# Side-chain swaps in a nanobody against a snake phospholipase A2

The target is acidic phospholipase A2 from Notechis scutatus scutatus.

Target sequence: NVAQFDNMIECANYGSRPSWHYMEYGCYCGKEGSGTPVDELDRCCKAHDDCYTEAEKRRCHPKFSAYSWKCGSDGPTCDPETGCKRTVCDCDATAAKCFAKAPFNQANWNIDTETHCQ

Starting nanobody, numbered sequentially rather than by an antibody scheme: QVQLQESGGGLVQPGGSLRLSCAASGFTFSDYNMYWVRQAPEKGLEWVSTISYDGFRKYYKDSVKGRFTVSRDNAKNTLYLQMNSLKPEDAAQYYCARRGVGPDDDTGYFYRGQGTQVTVSS

This is the structural model for those sequences.
Amino acid sequence: NVAQFDNMIECANYGSRPSWHYMEYGCYCGKEGSGTPVDELDRCCKAHDDCYTEAEKRRCHPKFSAYSWKCGSDGPTCDPETGCKRTVCDCDATAAKCFAKAPFNQANWNIDTETHCQ
Amino acid sequence: QVQLQESGGGLVQPGGSLRLSCAASGFTFSDYNMYWVRQAPEKGLEWVSTISYDGFRKYYKDSVKGRFTVSRDNAKNTLYLQMNSLKPEDAAQYYCARRGVGPDDDTGYFYRGQGTQVTVSS
């Protein structure tokens, strides 16, 4: 669910950046987006949105569904599960790791989406 | 059902202090980052502070840094905001908040309580 994803984000970056910075980034991070992703981090967010869309087609509820995961020394790890819980956990863990690797460009944080995301 | 109840607001003079509390129920409090937000009359919601689920990381809006301190007690399911050196600009309805999913699948949505009023006047 969204709270577990927040904790995964901070797990993957070892607490170096608060998860809410990824709620207001680029065109895709933090809400349904549109347009061309503005950078690598925004592409991570678009891929996460697409992963959720695929999960919803399988009748999963990725924003609300609780899954089982652990924060390891190498970042977030999904526990052995099947079905929607594992599918949604994989979406979130992949995104959290993607966020941790991508440069965070301050200029793209909290941009005017009306101007830049057409 | 998620319930958040703020308390501790009141009337203070500029330079005064208040301590806000937020009692949380209906969810596993220690799993969630928690937020303080505020709203002045005829203005939108403004983020004030964040504290991580385990209490180790704390973040503040620049205008309140050094004056406000966020804390939490996970054993009591309670979030706190110590507000010192209050200014007229800090007058607002204060809410504690938890991340949620709102109408139209808005993942930027936050559950919040009814709030507690902070008034700063001479």

All structures and effects on binding described here are computed predictions, not laboratory measurements.

## 1. Y35->L/T107->E

Y35->L/T107->E, in the binder's CDR1 and CDR3, is predicted to weaken binding. Neither this design nor the starting nanobody has a reliable placement on the target, so contacts cannot explain the difference. The starting sequence remains the working design.

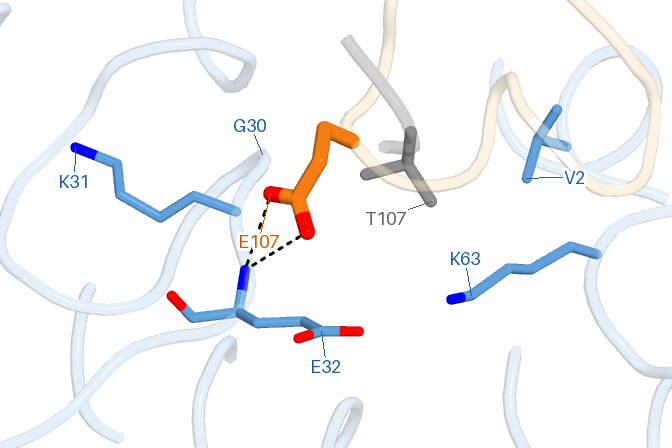
T107->E near target V2, G30, K31, E32 and K63, with the old side chain gray, the new one orange and target residues blue. Throughout, dashed lines are the polar contacts of just the one model drawn; some don't hold up in repeat predictions, and the text doesn't count them.

## 2. R99->P/V101->F/G108->Y

The CDR3 swaps R99->P/V101->F/G108->Y are predicted to strengthen binding greatly, and a defined complex now emerges. P99 rests against target D6, and F101 against target V2, Y52 and K63. Y108 contacts target V2, F5 and M23 and hydrogen-bonds to S19.

The aromatic rings plausibly cover nonpolar surface that valine and glycine cannot reach, while proline may stiffen the loop. Their contributions cannot be separated, and all three enter the working design.

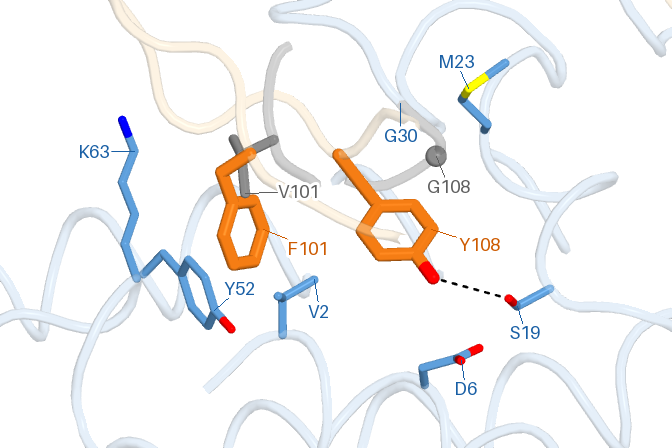
G108->Y and V101->F among target V2, D6, S19, M23, G30, Y52 and K63, with the old binder overlaid on the new pose.

## 3. G102->Y

G102->Y, in CDR3, leaves predicted binding essentially unchanged. Both residues hydrogen-bond to target K63 through their backbone, which needs no particular side chain. Binder P103 and T107 gain hydrogen bonds to target K63 and E32, respectively, perhaps offsetting a lost salt bridge between binder D106 and target K63. Glycine stays.

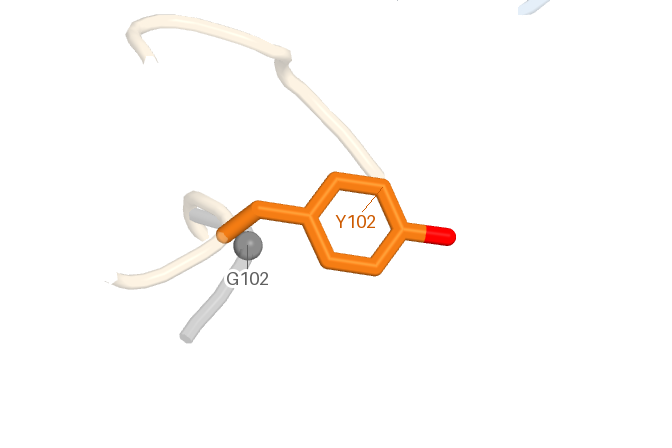
G102->Y, with no target residue near enough to draw.

## 4. D105->A/D106->H

The CDR3 pair D105->A/D106->H is superior by the score. D105 lies against target E32 and D106 near target E56, each placing one negative charge beside another. Their replacements are not acidic: A105 only grazes target Y52, E56 and K63, while H106 contacts target D49, Y52 and T53 and hydrogen-bonds to T53.

Relief of repulsion probably outweighs the loss of the D105 backbone hydrogen bond and D106 salt bridge to target K63. Both swaps join the working design.

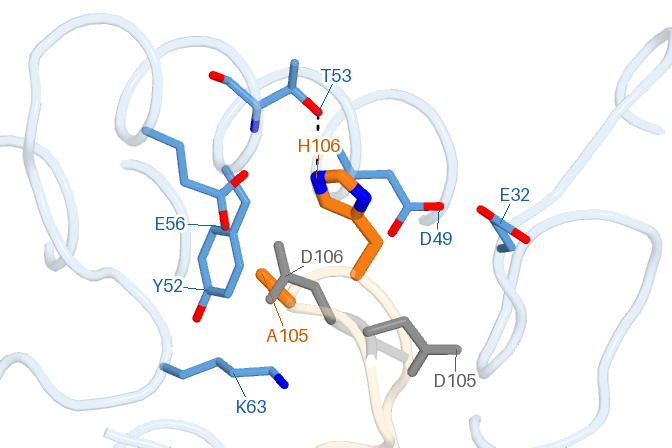
D105->A/D106->H with target E32, D49, Y52, T53, E56 and K63.

## 5. G100->W/F101->M

G100->W/F101->M is predicted to weaken binding and is dropped. Like glycine, W100 hardly reaches target V2, and M101 keeps phenylalanine's partners, target V2, Y52 and K63. Binder P99 and Y108 even gain contacts, so the cause is unclear. Flexible methionine may fit less well than a flat ring, or tryptophan may strain the loop.

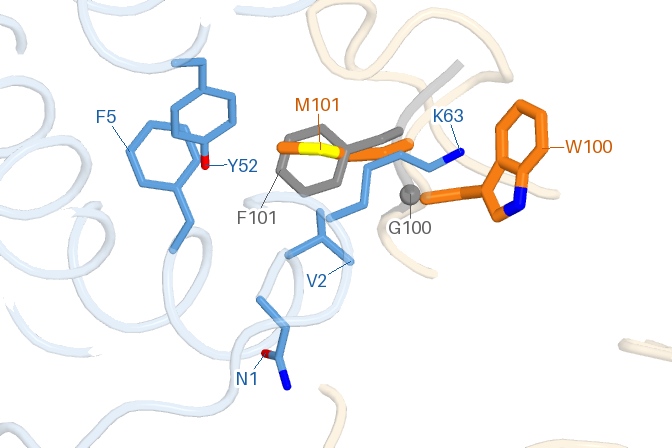
G100->W/F101->M beside target N1, V2, F5, Y52 and K63.

## 6. H106->D/Y109->K

With H106->D/Y109->K, the design is inferior by the score. D106 recovers the salt bridge to target K63, but gives up histidine's contacts and again sits near target E56. K109, like the tyrosine before it, only brushes the target around M23. Renewed repulsion is a plausible cause, although the lysine may contribute. Neither swap is kept.

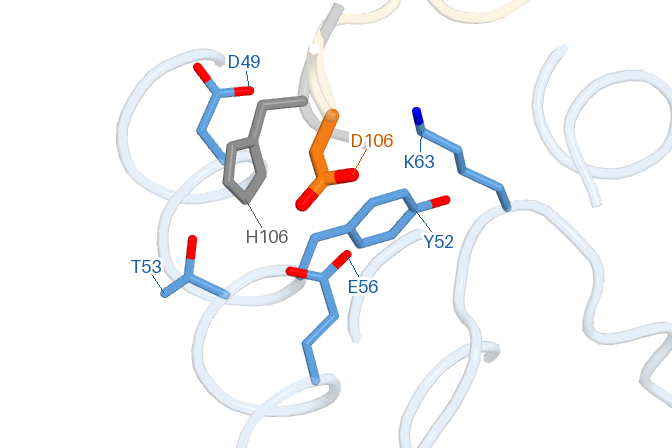
H106->D with target D49, Y52, T53, E56 and K63.

## 7. F110->K

The single CDR3 swap F110->K is predicted to weaken binding sharply. F110 lies against target S19, W20 and M23, whereas the lysine variant cannot be placed reliably. This largely nonpolar patch probably offers nothing to compensate for burying a charge. The working design retains F110.

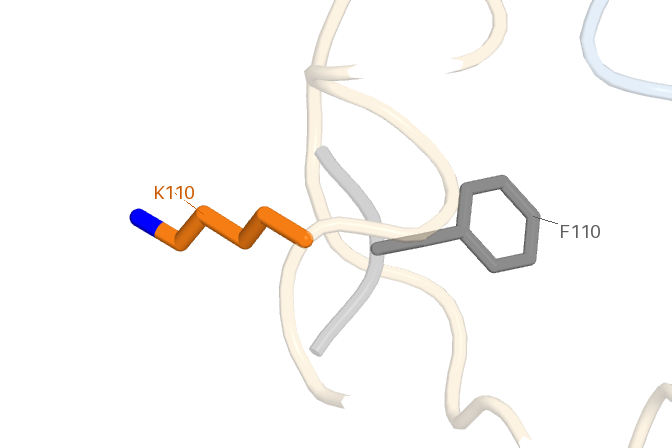
F110->K, with the old binder overlaid on the new pose and no target residue close enough to show.

## 8. G102->Y

G102->Y, now alongside A105 and H106, is about level with the working design by the score. The backbone hydrogen bond to target K63 persists, and the tyrosine adds contact with target G30 to no evident benefit. This position appears to act mainly through its backbone, and glycine stays.

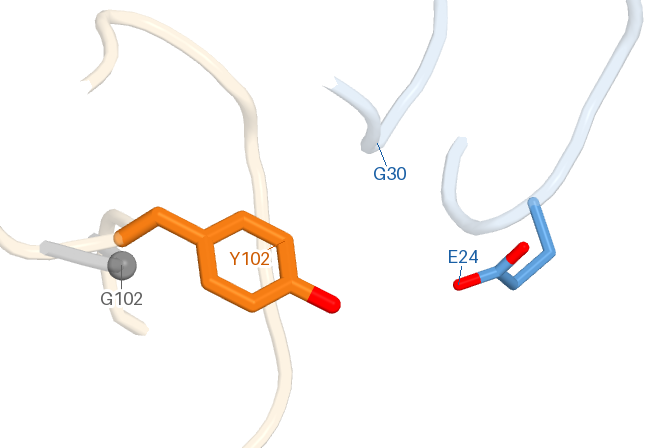
G102->Y near target E24 and G30.

## 9. Y32->I

In CDR1, Y32->I is predicted to weaken binding. Both side chains touch target A3, but contacts shift elsewhere: binder W47 loses target W20 and binder H106 loses target D49, while binder Y108 gains target I9. Tyrosine may help set the nanobody's overall orientation in a way that the shorter, branched isoleucine does not. Y32 is retained.

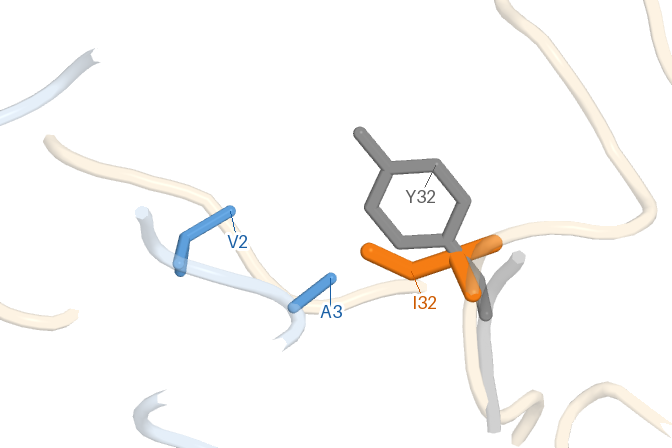
Y32->I beside target V2 and A3.

## 10. F101->D/A105->K

F101->D/A105->K is far inferior by the score. D101 still touches target V2 and K63 but loses Y52, and binder Y108 and F110 both lose contact with target S19. K105 forms a salt bridge with target E56, which alanine only grazes, yet this does not rescue the design.

Placing a carboxylate on a partly nonpolar site is the likelier cost, though the swaps are not tested separately. Both are discarded.

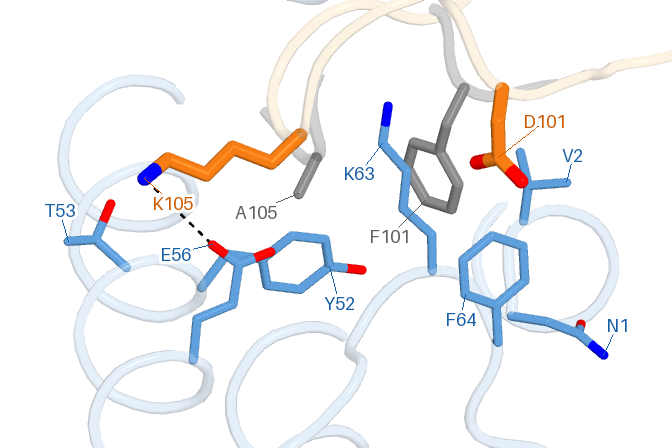
F101->D/A105->K among target N1, V2, Y52, T53, E56, K63 and F64.

## 11. H106->S

Predicted binding holds roughly steady with H106->S. Serine trades histidine's contacts at target D49, Y52 and T53 for G30 and K31, and binder T107 gains a hydrogen bond to the target G30 backbone. Histidine's particular contacts thus seem replaceable, and avoiding a negative charge here may matter more. The working design keeps H106.

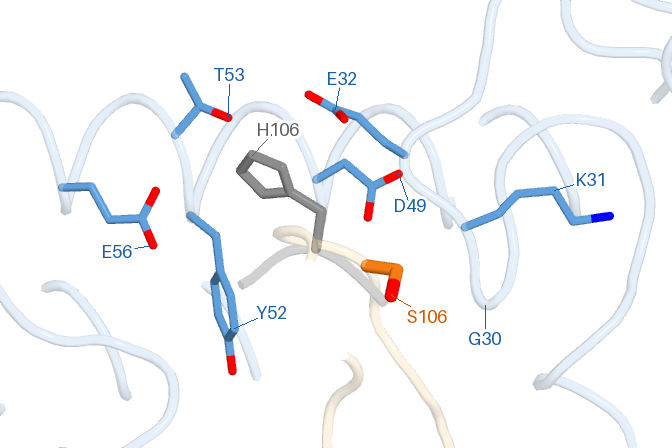
H106->S with target G30, K31, E32, D49, Y52, T53 and E56.

## 12. D31->I/P99->E

D31->I/P99->E is predicted to weaken binding severely, leaving no dependable placement. In the working design, D31 of CDR1 only skims target A3, while P99 sits against target D6. Glutamate there could repel D6 and would remove proline's constraint on the loop, but an effect of I31 cannot be excluded. Neither swap is carried forward.

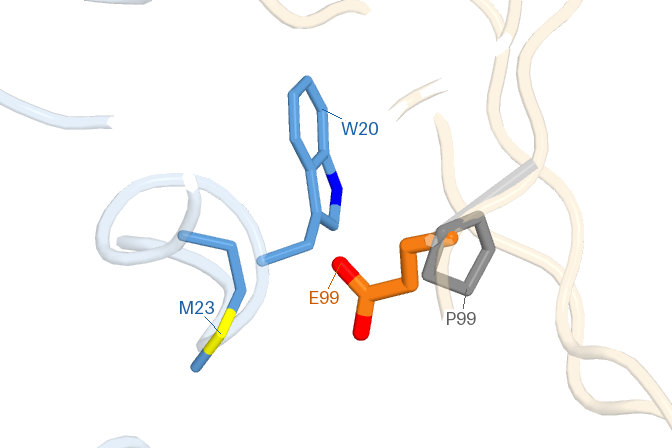
P99->E with target W20 and M23, the old binder overlaid on the new pose.

## 13. F101->I/A105->D/H106->S

By the score, F101->I/A105->D/H106->S is inferior. I101 touches target K63 and F64 but loses V2 and Y52. D105 regains a backbone hydrogen bond to target K63, and S106 moves from the target's D49–T53 stretch to E32.

Because H106->S alone is neutral, the lost ring or the restored acid is the more likely cause. The working design is unchanged.

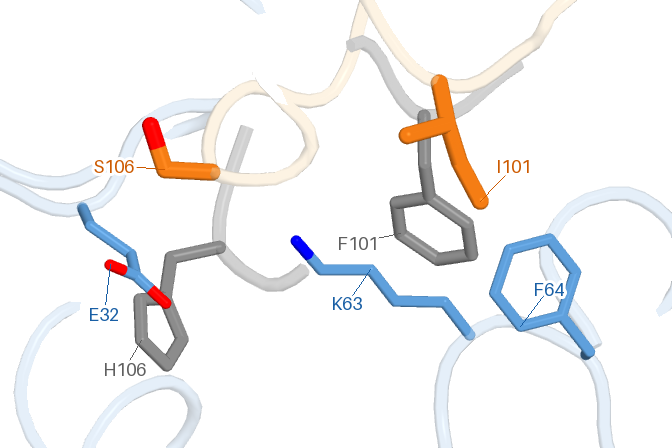
F101->I and H106->S near target E32, K63 and F64, with the old binder overlaid on the new pose.

## 14. D104->Y

D104->Y, in CDR3, makes little difference to predicted binding. An aspartate close to target E32 becomes a tyrosine that rests against it. Removing a like charge therefore does not always help, and the contacts do not show why it brings no gain here. D104 stays.

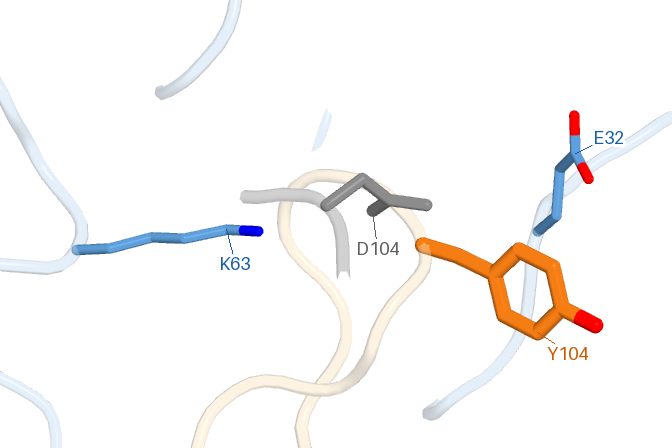
D104->Y beside target E32 and K63.

## 15. G100->M

G100->M is predicted to strengthen binding slightly and is adopted. Methionine, like glycine, makes only marginal contact with target V2. However, binder F101 gains target N1, and binder Y108 settles against target G30 with a hydrogen bond between their backbones. A small shift in the loop may be responsible, although that bond also appears in the inferior designs 5 and 13.

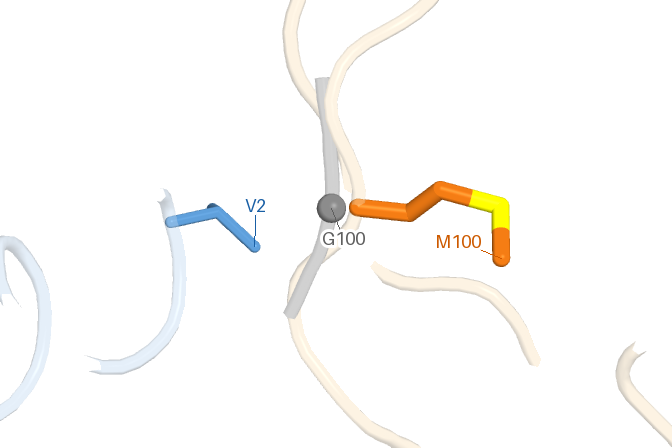
G100->M next to target V2.

## The resulting design and the target's preferences

Design 15 is the best overall and is far superior to the start by the score. It carries R99->P/G100->M/V101->F/D105->A/D106->H/G108->Y, all in CDR3, and its interface is modelled with confidence.

Final sequence: QVQLQESGGGLVQPGGSLRLSCAASGFTFSDYNMYWVRQAPEKGLEWVSTISYDGFRKYYKDSVKGRFTVSRDNAKNTLYLQMNSLKPEDAAQYYCARPMFGPDAHTYYFYRGQGTQVTVSS

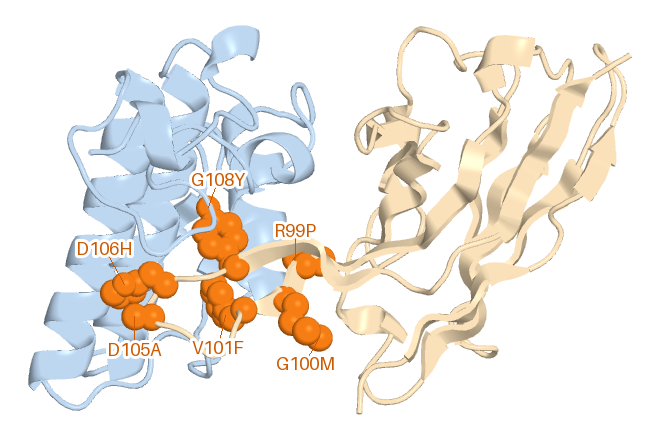
The whole final complex, with the target pale blue, the binder pale orange and side chains that differ from the start as orange spheres.

The predictions favor a CDR3 that lays aromatic rings on the target's nonpolar patches: F110 on target W20 and M23, F101 on target V2 and Y52, and Y108 on target F5, M23 and G30. Of these, only F110 is tested alone. They also favor proline at 99 against target V2 and D6, alanine at 105, and histidine or serine at 106. Methionine at 100 adds a little, while positions 102 and 104 bond to target K63 through their backbones and tolerate tyrosine.

Outside CDR3, tyrosine is preferred to isoleucine at binder position 32. The final model also has binder N33 and Y35 hydrogen-bonding to target D6, binder R57 and Y59 engaging target E10, and framework V37, L45 and W47 surrounding target W20, though no swap isolates their contributions.

The predictions disfavor lysine in place of F110, and designs that give up the ring at 101. Designs that introduce an acid at 99, 101, 105 or 106 also fare worse, always with other swaps present, which suggests keeping negative charge away from these positions on this acidic target.